Mutating a minibinder against signal peptidase I

The target was signal peptidase I from Bacteriovoracales, or possibly one domain of it: MSDILEEKIASRKKSFLKMCRDSFLIILFLLTFRSSFYEPYRIPSGSMIPTLEIGDFILVEKFSYGFKLPFSDIALGGINSNPFYLLRTNDVQRGDIIVFKYPNDPKINYIKRVIGLPGESIEIKNKKIYINGKELTEKLIATKYNDNYDYLETTMKDKKFVVKKDMDNIYKLNYPLTKIPEGHYFVMGDNRDNSSDSRAWGFVPFENIRGRAFFVWFSMMQDSYTGQMNIKSERIFKTIE

The starting design was a 72-residue minibinder: GDDEDPPPDSEAVRLSPRSWREFQAQVIRPLRVRLRDELRAWLADAEELNRERGGGMEPEIRMIRAMIAALS

This is the structural model for those sequences.
Amino acid sequence: MSDILEEKIASRKKSFLKMCRDSFLIILFLLTFRSSFYEPYRIPSGSMIPTLEIGDFILVEKFSYGFKLPFSDIALGGINSNPFYLLRTNDVQRGDIIVFKYPNDPKINYIKRVIGLPGESIEIKNKKIYINGKELTEKLIATKYNDNYDYLETTMKDKKFVVKKDMDNIYKLNYPLTKIPEGHYFVMGDNRDNSSDSRAWGFVPFENIRGRAFFVWFSMMQDSYTGQMNIKSERIFKTIE
Amino acid sequence: GDDEDPPPDSEAVRLSPRSWREFQAQVIRPLRVRLRDELRAWLADAEELNRERGGGMEPEIRMIRAMIAALS
């Protein structure tokens, strides 16, 4: 009995030290990523469910900045200089999740998935998306009858992600055939029927984009009755597709 | 600047030094709670072993209790 308990105590000490290390690394990680290349954000909105959940904390990589490859800590001339974003060379790609300033009120930051690229034609008929006349592939993978939701897997070249559609949506969402202006993007939330996106307010200019969301580094929600914080450990350190 | 309290409609809220109280509430406090809960589990096992042996664990128990108090 006491041998088992001694092993349990040793295991608890090890678990505690590991948890201290992980907590320190999380805090250090967050403080370090106020750099020119990355910004941490929290997600209070459900418009990207199921990809991003309310209470997620994400990392956003900025497009551009920095031209010194080795020892970038001394790249004093590598910040805020046009056109030094060549080191990042990431163009916005279809399927990227971007954080951007809402065009109608730039104090508001939105997060949506890029569906349409500059110069493309987009049309939505009966919730089906057409890009340059070709239907975007959506495959039903689950129906949640108790909640009246459909979950569909969407494929865009090498990216697969799940979108959620309400079965009970009484407003048919159409978008007339429209050519996306150069330097602009058409965006939609993964929570298709609970998202204010390009279907309602139009295109996102490239200059409004703050960066691409790529990583969930923390996730939690506060219980509204007790005030207790509930950490969603299954979502921590998850890559965002 | 733009680091003030976010508008209610924001879907992504930048974490900034000016949001220190929110950072404490949303990041540090939950980490502190988890650490404290693990210490309480450790304390319970250490106290049980102390009873089984009739003593000998008092320095460890005092240390764990001090750490719990520090995280309170």

The site had three parts. An extended binder loop, from P7 to L15, ran along the target's strands and loops around E39 to S47 and K107 to K112. The binder's first helix crossed a largely hydrophobic surface that included target F16, L30, F57 and M220. Farther along, that helix lay against the target's N-terminal helix, where charged E6, K8 and R12 flanked nonpolar L5 and I9.

All structures were computed, and every binding outcome is a prediction from a modelled interface, not a measurement. Each round mutated the best design so far, called the parent.

1. Binder D45, which lay against target I9 and formed salt bridges with K8 and R12, was mutated to glutamine (D45Q). Predicted affinity decreased, and the starting design remained the parent. The variant could not be placed reliably on the target, so its contacts are unknown, but a neutral amide probably could not replace a carboxylate between basic side chains.

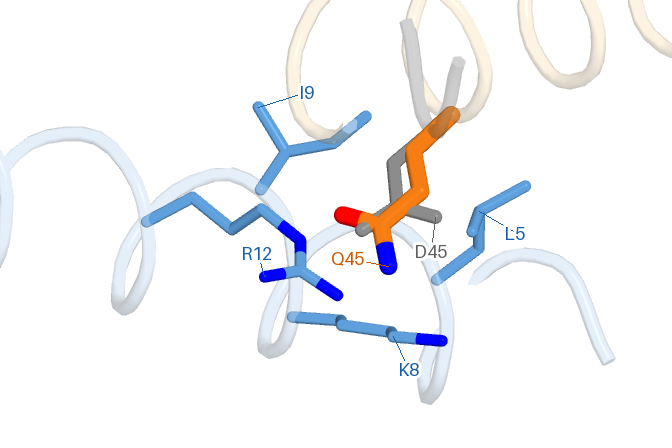
D45Q laid onto the parent's pose, with the old side chain gray, the new one orange, and target L5, K8, I9 and R12 blue. The close-ups each come from a single predicted structure, whose polar contacts are dashed; the description keeps to bonds found in a majority of the models.

2. E52I replaced a glutamate near the end of the first helix that touched target M1. Predicted binding was essentially unchanged, and the mutation was not kept. Isoleucine only grazed target M1 and L5, suggesting that this edge of the interface contributed little.

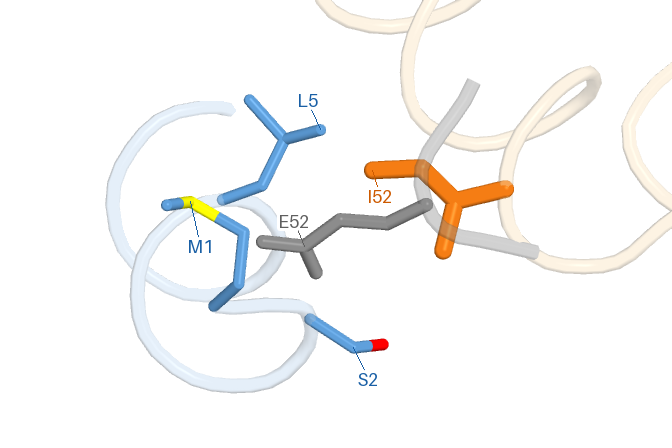
E52I beside target M1, S2 and L5.

3. F23L and L31A shrank two hydrophobic residues of the first helix. F23 had touched target L30, while L31 had rested on target S23, I26 and F218. The variant ranked about level with the parent, which was retained. Binder L23 still reached target L30, but A31 scarcely met target S23, and binder E22 lost its salt bridge to target R42. New contacts may have compensated: binder W20 met target L30 and P40, and binder V27 met target I26.

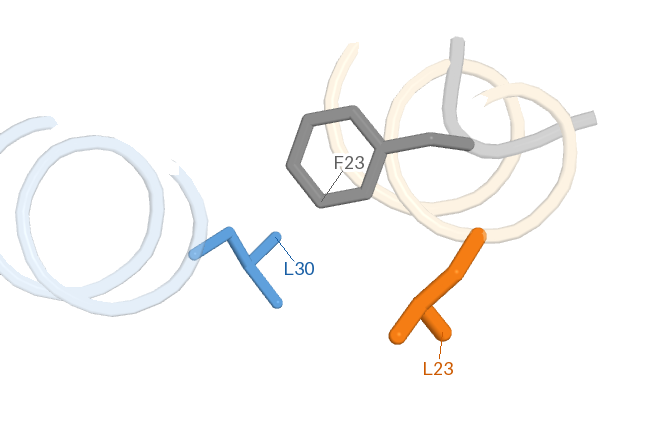
F23L at target L30, with the parent laid onto the variant's pose.

4. E60R reversed a charge in the second helix, at a residue that only brushed target I9. This variant was expected to be a weaker binder and was set aside. It gave no dependable pose, and the slight original contact does not explain the result. One possibility is that added positive charge was unfavorable near the target's basic K8, R12 and K13.

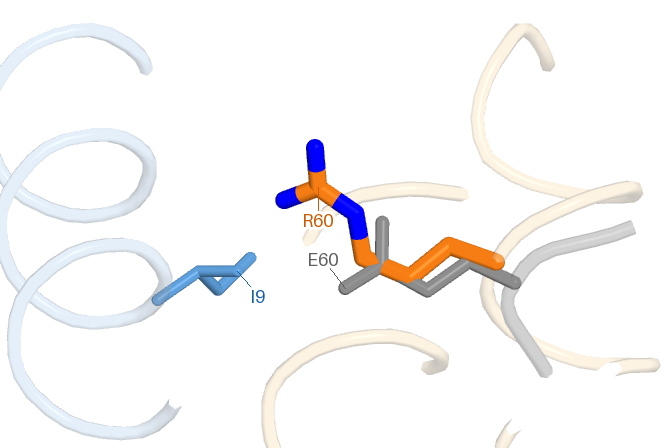
E60R near target I9, with the variant laid onto the parent's pose.

5. L35R was combined with E52N. Binder L35 had nestled among target F16, M19 and C20, and E52 had touched target M1. The pair ranked lower and was dropped. No trustworthy pose emerged. Putting a charged arginine into a hydrophobic patch is the likelier cause, given the tolerance of position 52 in round 2, but neither mutation was tested alone.

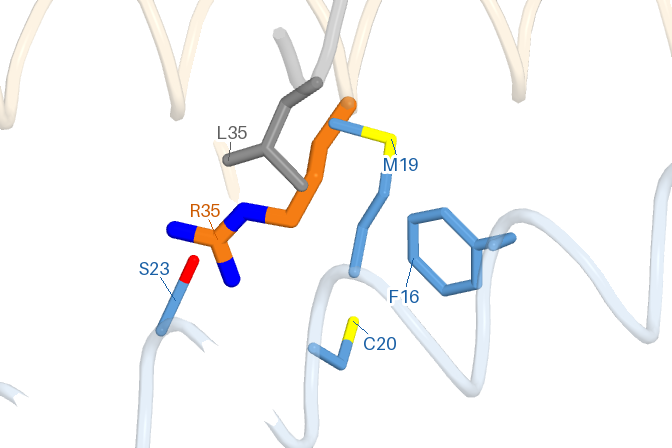
L35R with target F16, M19, C20 and S23.

6. S10T added a methyl group to a loop serine that hydrogen-bonded to the backbone of target N109. Predicted affinity held about steady, so the parent stayed. Threonine kept that bond, as its hydroxyl would allow. Contacts from binder D9 to target I108 and from binder A12 to target I111 disappeared without evident cost.

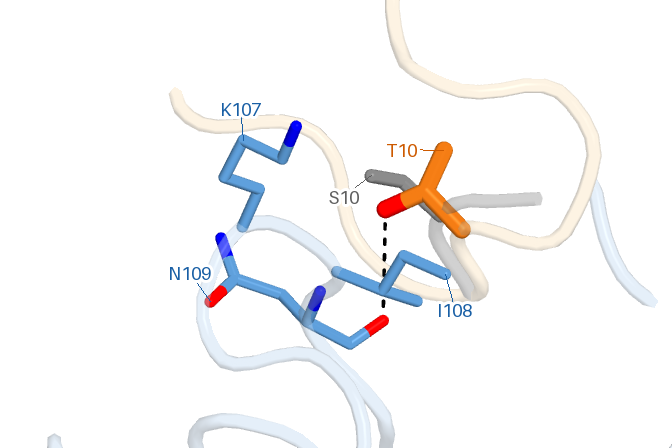
S10T beside target K107, I108 and N109.

7. P30V replaced a proline within the first helix that contacted target M220 and M229. The modelled interaction became far stronger, and this variant became the parent. Valine lay against target M220 and I231, while binder W20 gained contacts with target L30, F33 and P40. The salt bridge from binder E22 to target R42 was lost. Proline cannot donate a helical backbone hydrogen bond, so its removal may have let the helix settle better on the hydrophobic surface. Similar W20 contacts had appeared in round 3 without a net gain, so they may be only part of the explanation.

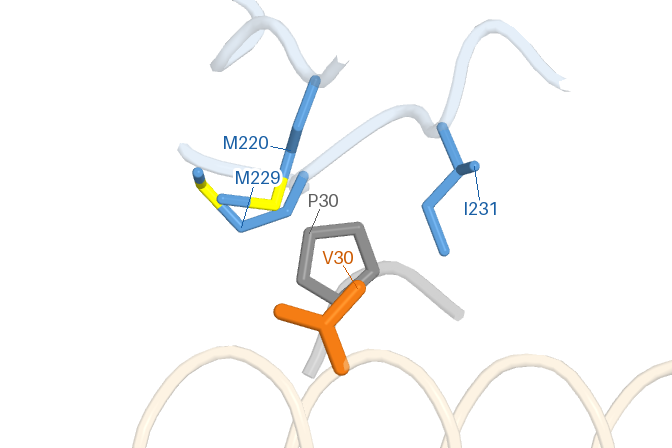
P30V with target M220, M229 and I231, the earlier binder laid onto the variant's pose.

8. S10G and D45E were made together on the V30 parent. S10 had bonded to the backbone of target N109, and D45 had paired with target K8 and R12. Predicted binding was reduced, and neither was kept. The longer E45 retained a salt bridge only to R12. G10 made a backbone hydrogen bond with target I111, binder D9 reached target S195 and S196, and binder E11 lost target S45 and S47. Either the altered charge pairing or the rearranged loop could have been responsible.

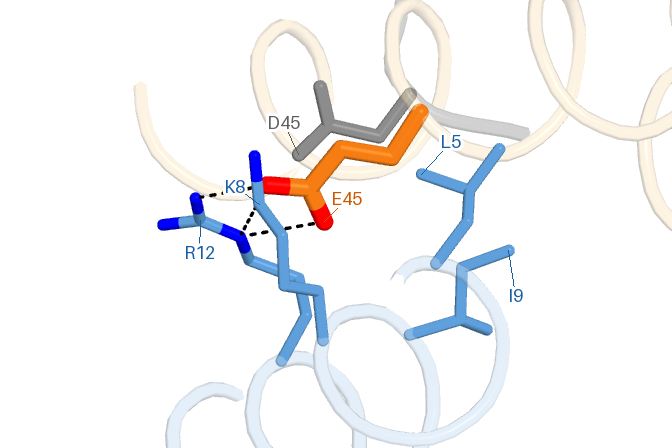
D45E among target L5, K8, I9 and R12.

9. L39V shortened a leucine that contacted target F16, and E52D shortened a glutamate that, in this parent, only skimmed target M1, S2 and L5. The modelled interaction weakened, and the pair was discarded. V39 still touched F16, and D52 met M1 and hydrogen-bonded to S2, but binder R53 no longer lay closely against target E6. Valine's poorer helix propensity may have contributed, although the two effects cannot be separated.

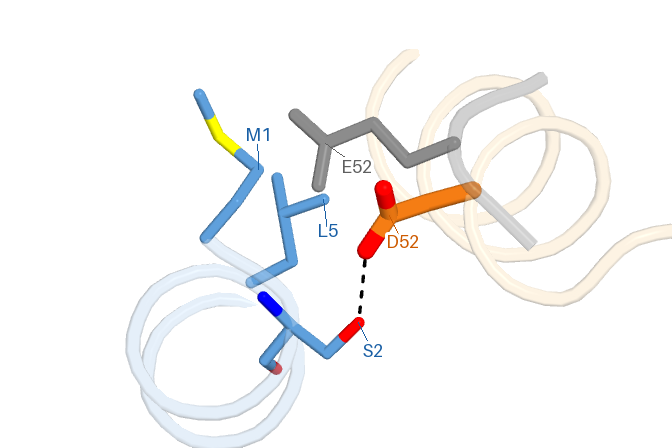
E52D beside target M1, S2 and L5.

10. F23I and W42Y altered two aromatic residues of the first helix. F23 now lay against target F57, W217 and F218, and W42 against target R12, K13 and F16. Predicted affinity fell, leaving the parent in place. I23 kept only F57, and Y42 exchanged F16 for target I9. Lost aromatic packing at either position could account for this, despite added contacts from binder L15 to target Y41 and binder Q26 to target M220.

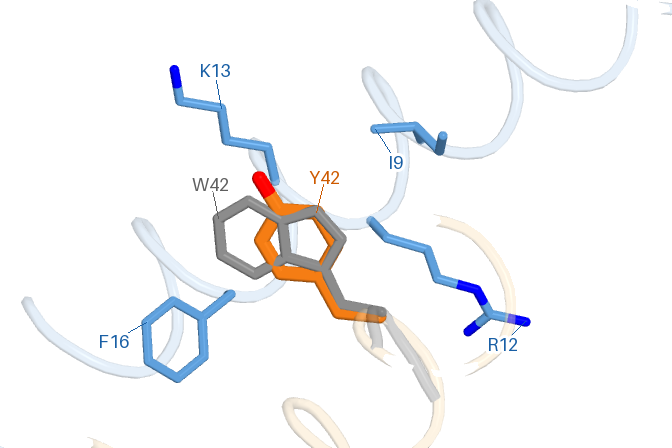
W42Y with target I9, R12, K13 and F16.

11. E52R reversed the charge of the glutamate that lightly touched target M1, S2 and L5. The ranking hardly moved, and the parent was retained. Arginine rested against M1 and L5. With glutamate, isoleucine and arginine all tolerated, this position appeared to have little chemical preference.

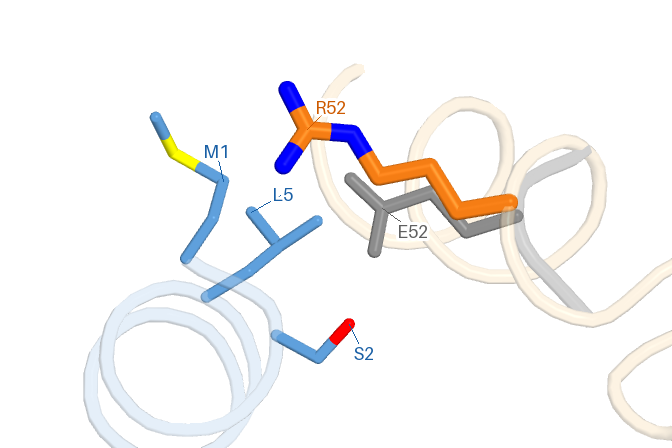
E52R beside target M1, S2 and L5.

12. R14W was paired with W42Y. Loop residue R14 had contacted target Y41, and W42 had contacted target R12, K13 and F16. Predicted binding was greatly reduced, and both were rejected. Y42 again lost F16. W14 took up a backbone bond to target R42 and contact with P44, the role of binder V13 in the parent, while binder P7 and S10 lost their holds on target K107 to N109. This suggests that the loop slipped out of register, though each mutation's share is unknown.

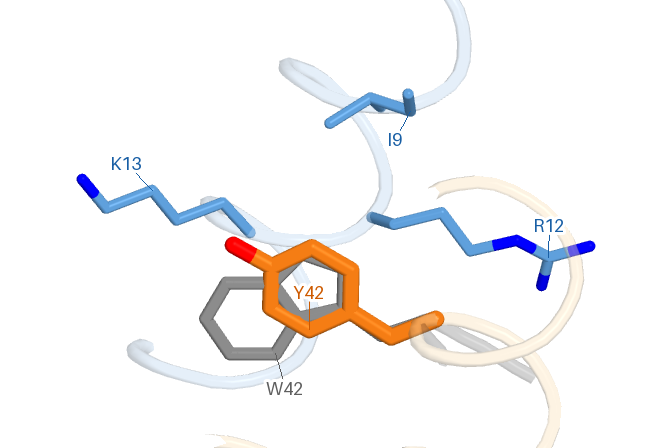
W42Y with target I9, R12 and K13, the parent laid onto the variant's pose.

13. D9F and V13W put aromatic residues into the loop. D9 had touched target I108, while V13 had lain against target R42 and P44, with a backbone bond to R42. The variant ranked below the parent and was not carried forward. W13 preserved valine's contacts, but F9 only grazed target I108 and Y110, and binder P7 lost I108. The extra bulk apparently found no useful new surface and may have loosened the start of the loop.

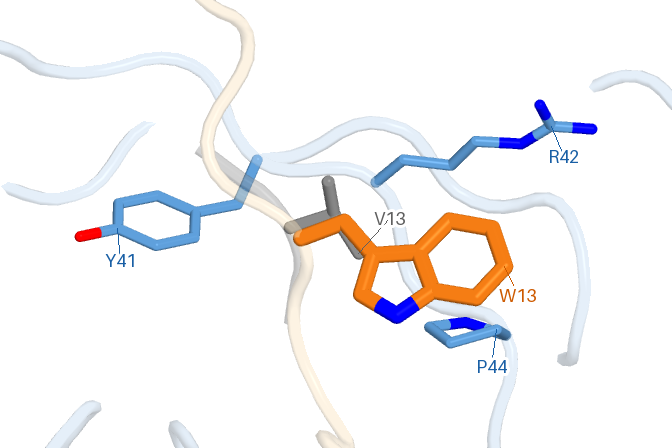
V13W beside target Y41, R42 and P44.

14. A12K replaced a loop alanine that sat against target Y41, V99 and I111 and shared a backbone hydrogen bond with N109. The result was expected to bind more weakly, so alanine stayed. Lysine made only glancing contact with N109. Binder P7 also lost target K107 and I108, and binder E11 lost its bond to target S47. A long, charged side chain probably could not fit the small hydrophobic recess.

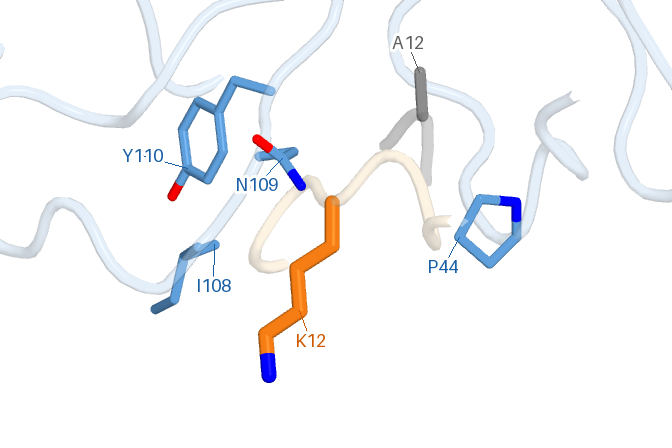
A12K with target P44, I108, N109 and Y110, the parent laid onto the variant's pose.

15. E11W changed a loop glutamate that touched target S45 and Y110, hydrogen-bonded to S47 and the backbones of N109 and I111, and formed a salt bridge with K112. Predicted affinity decreased, and the mutation was dropped. Tryptophan lay on target I108 and Y110, with its backbone bonded to S45. Binder S10 shifted from target N109 to Y110, I111 and K112, and binder P7 lost its contacts. Aromatic packing seemed a poor substitute for the carboxylate's polar network.

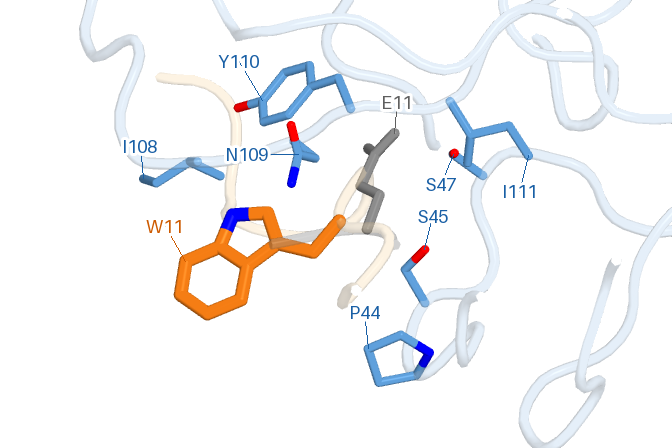
E11W among target P44, S45, S47, I108, N109, Y110 and I111.

16. A41G removed a methyl group in the first helix that touched target R12. The modelled interaction was about as strong as before, and the parent stood. Glycine's backbone hydrogen-bonded to R12, which may have offset the small loss of packing.

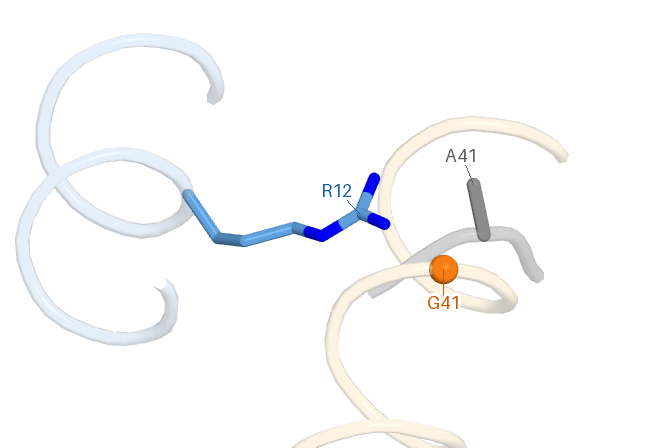
A41G beside target R12.

17. L15M exchanged a loop leucine that contacted target P40 and F57 and formed a backbone bond with P40. Predicted binding showed no clear change, so leucine remained. Methionine preserved these interactions and also reached target Y41, suggesting that either hydrophobic side chain suited the space.

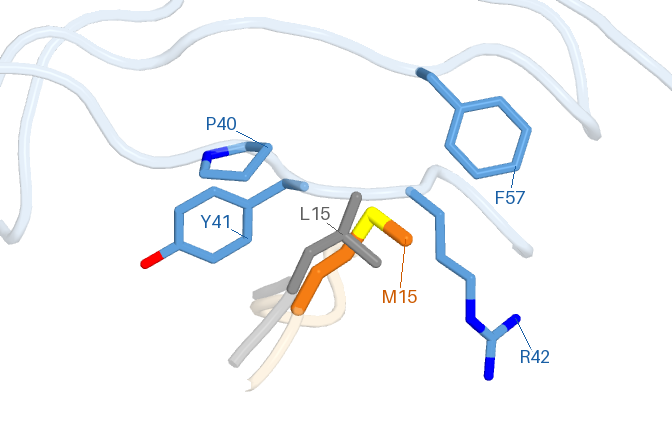
L15M with target P40, Y41, R42 and F57.

18. E38A and A41L changed neighboring turns of the first helix. E38 had hydrogen-bonded to target S15 and touched F16 and M19, while A41 had touched target R12. Predicted affinity increased, and the variant became the parent. A38 kept only M19, and L41 lay against R12. Removing a charge beside hydrophobic residues may have helped, as may leucine's larger surface against the arginine's aliphatic stem, but neither can be credited alone.

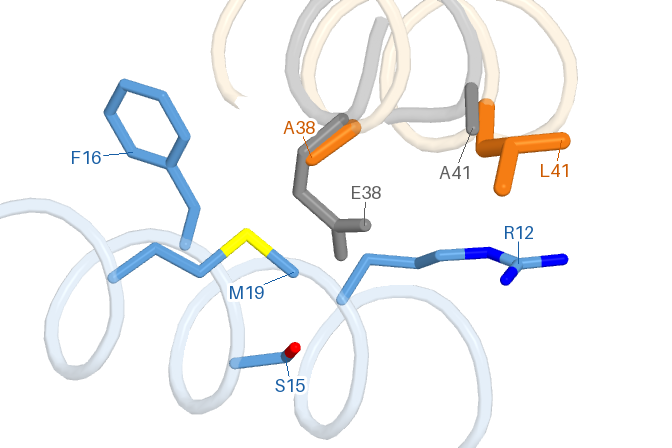
E38A and A41L with target R12, S15, F16 and M19.

The best design of the series carried P30V, E38A and A41L. It ranked far higher than the start, and its interface was predicted with confidence.

Its sequence was: GDDEDPPPDSEAVRLSPRSWREFQAQVIRVLRVRLRDALRLWLADAEELNRERGGGMEPEIRMIRAMIAALS

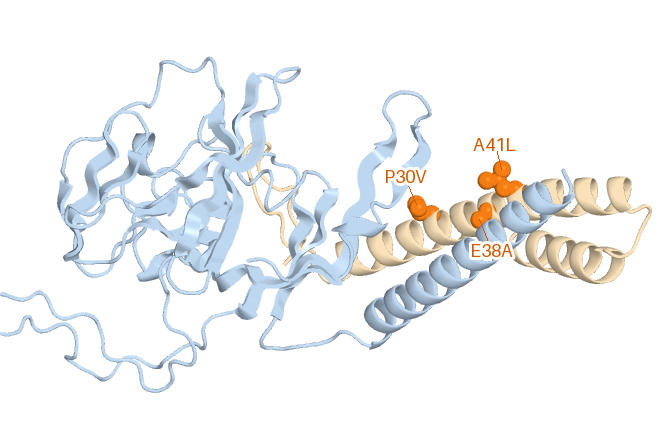
The final complex, with the target pale blue, the binder pale orange, and the side chains from P30V, E38A and A41L as orange spheres.

Along the target's strands, the predictions favor a binder loop that stays in register. That means a hydroxyl residue at 10, glutamate at 11 for target S47 and K112, a small alanine at 12, and backbone pairing through V13 and a leucine or methionine at 15. Every variant that put a bulkier residue at 9 or at 11 to 14 ranked lower, although only 11 and 12 were tested singly.

Across the hydrophobic surface, they favor a helix with valine in place of proline at 30, the clearest gain from a single mutation. Binder W20, F23, L35, L39 and W42 supplied much of the modelled packing, and alanine at 38 with leucine at 41 was preferred as a pair. Paired mutations also caution against a charge at 35, β-branched residues at 23 or 39, and tyrosine at 42.

At the target's N-terminal helix, the predictions favor aspartate at binder position 45 to engage target K8 and R12, and they disfavor arginine at binder position 60. Position 52, at the rim, leaves room for acidic, basic or nonpolar side chains.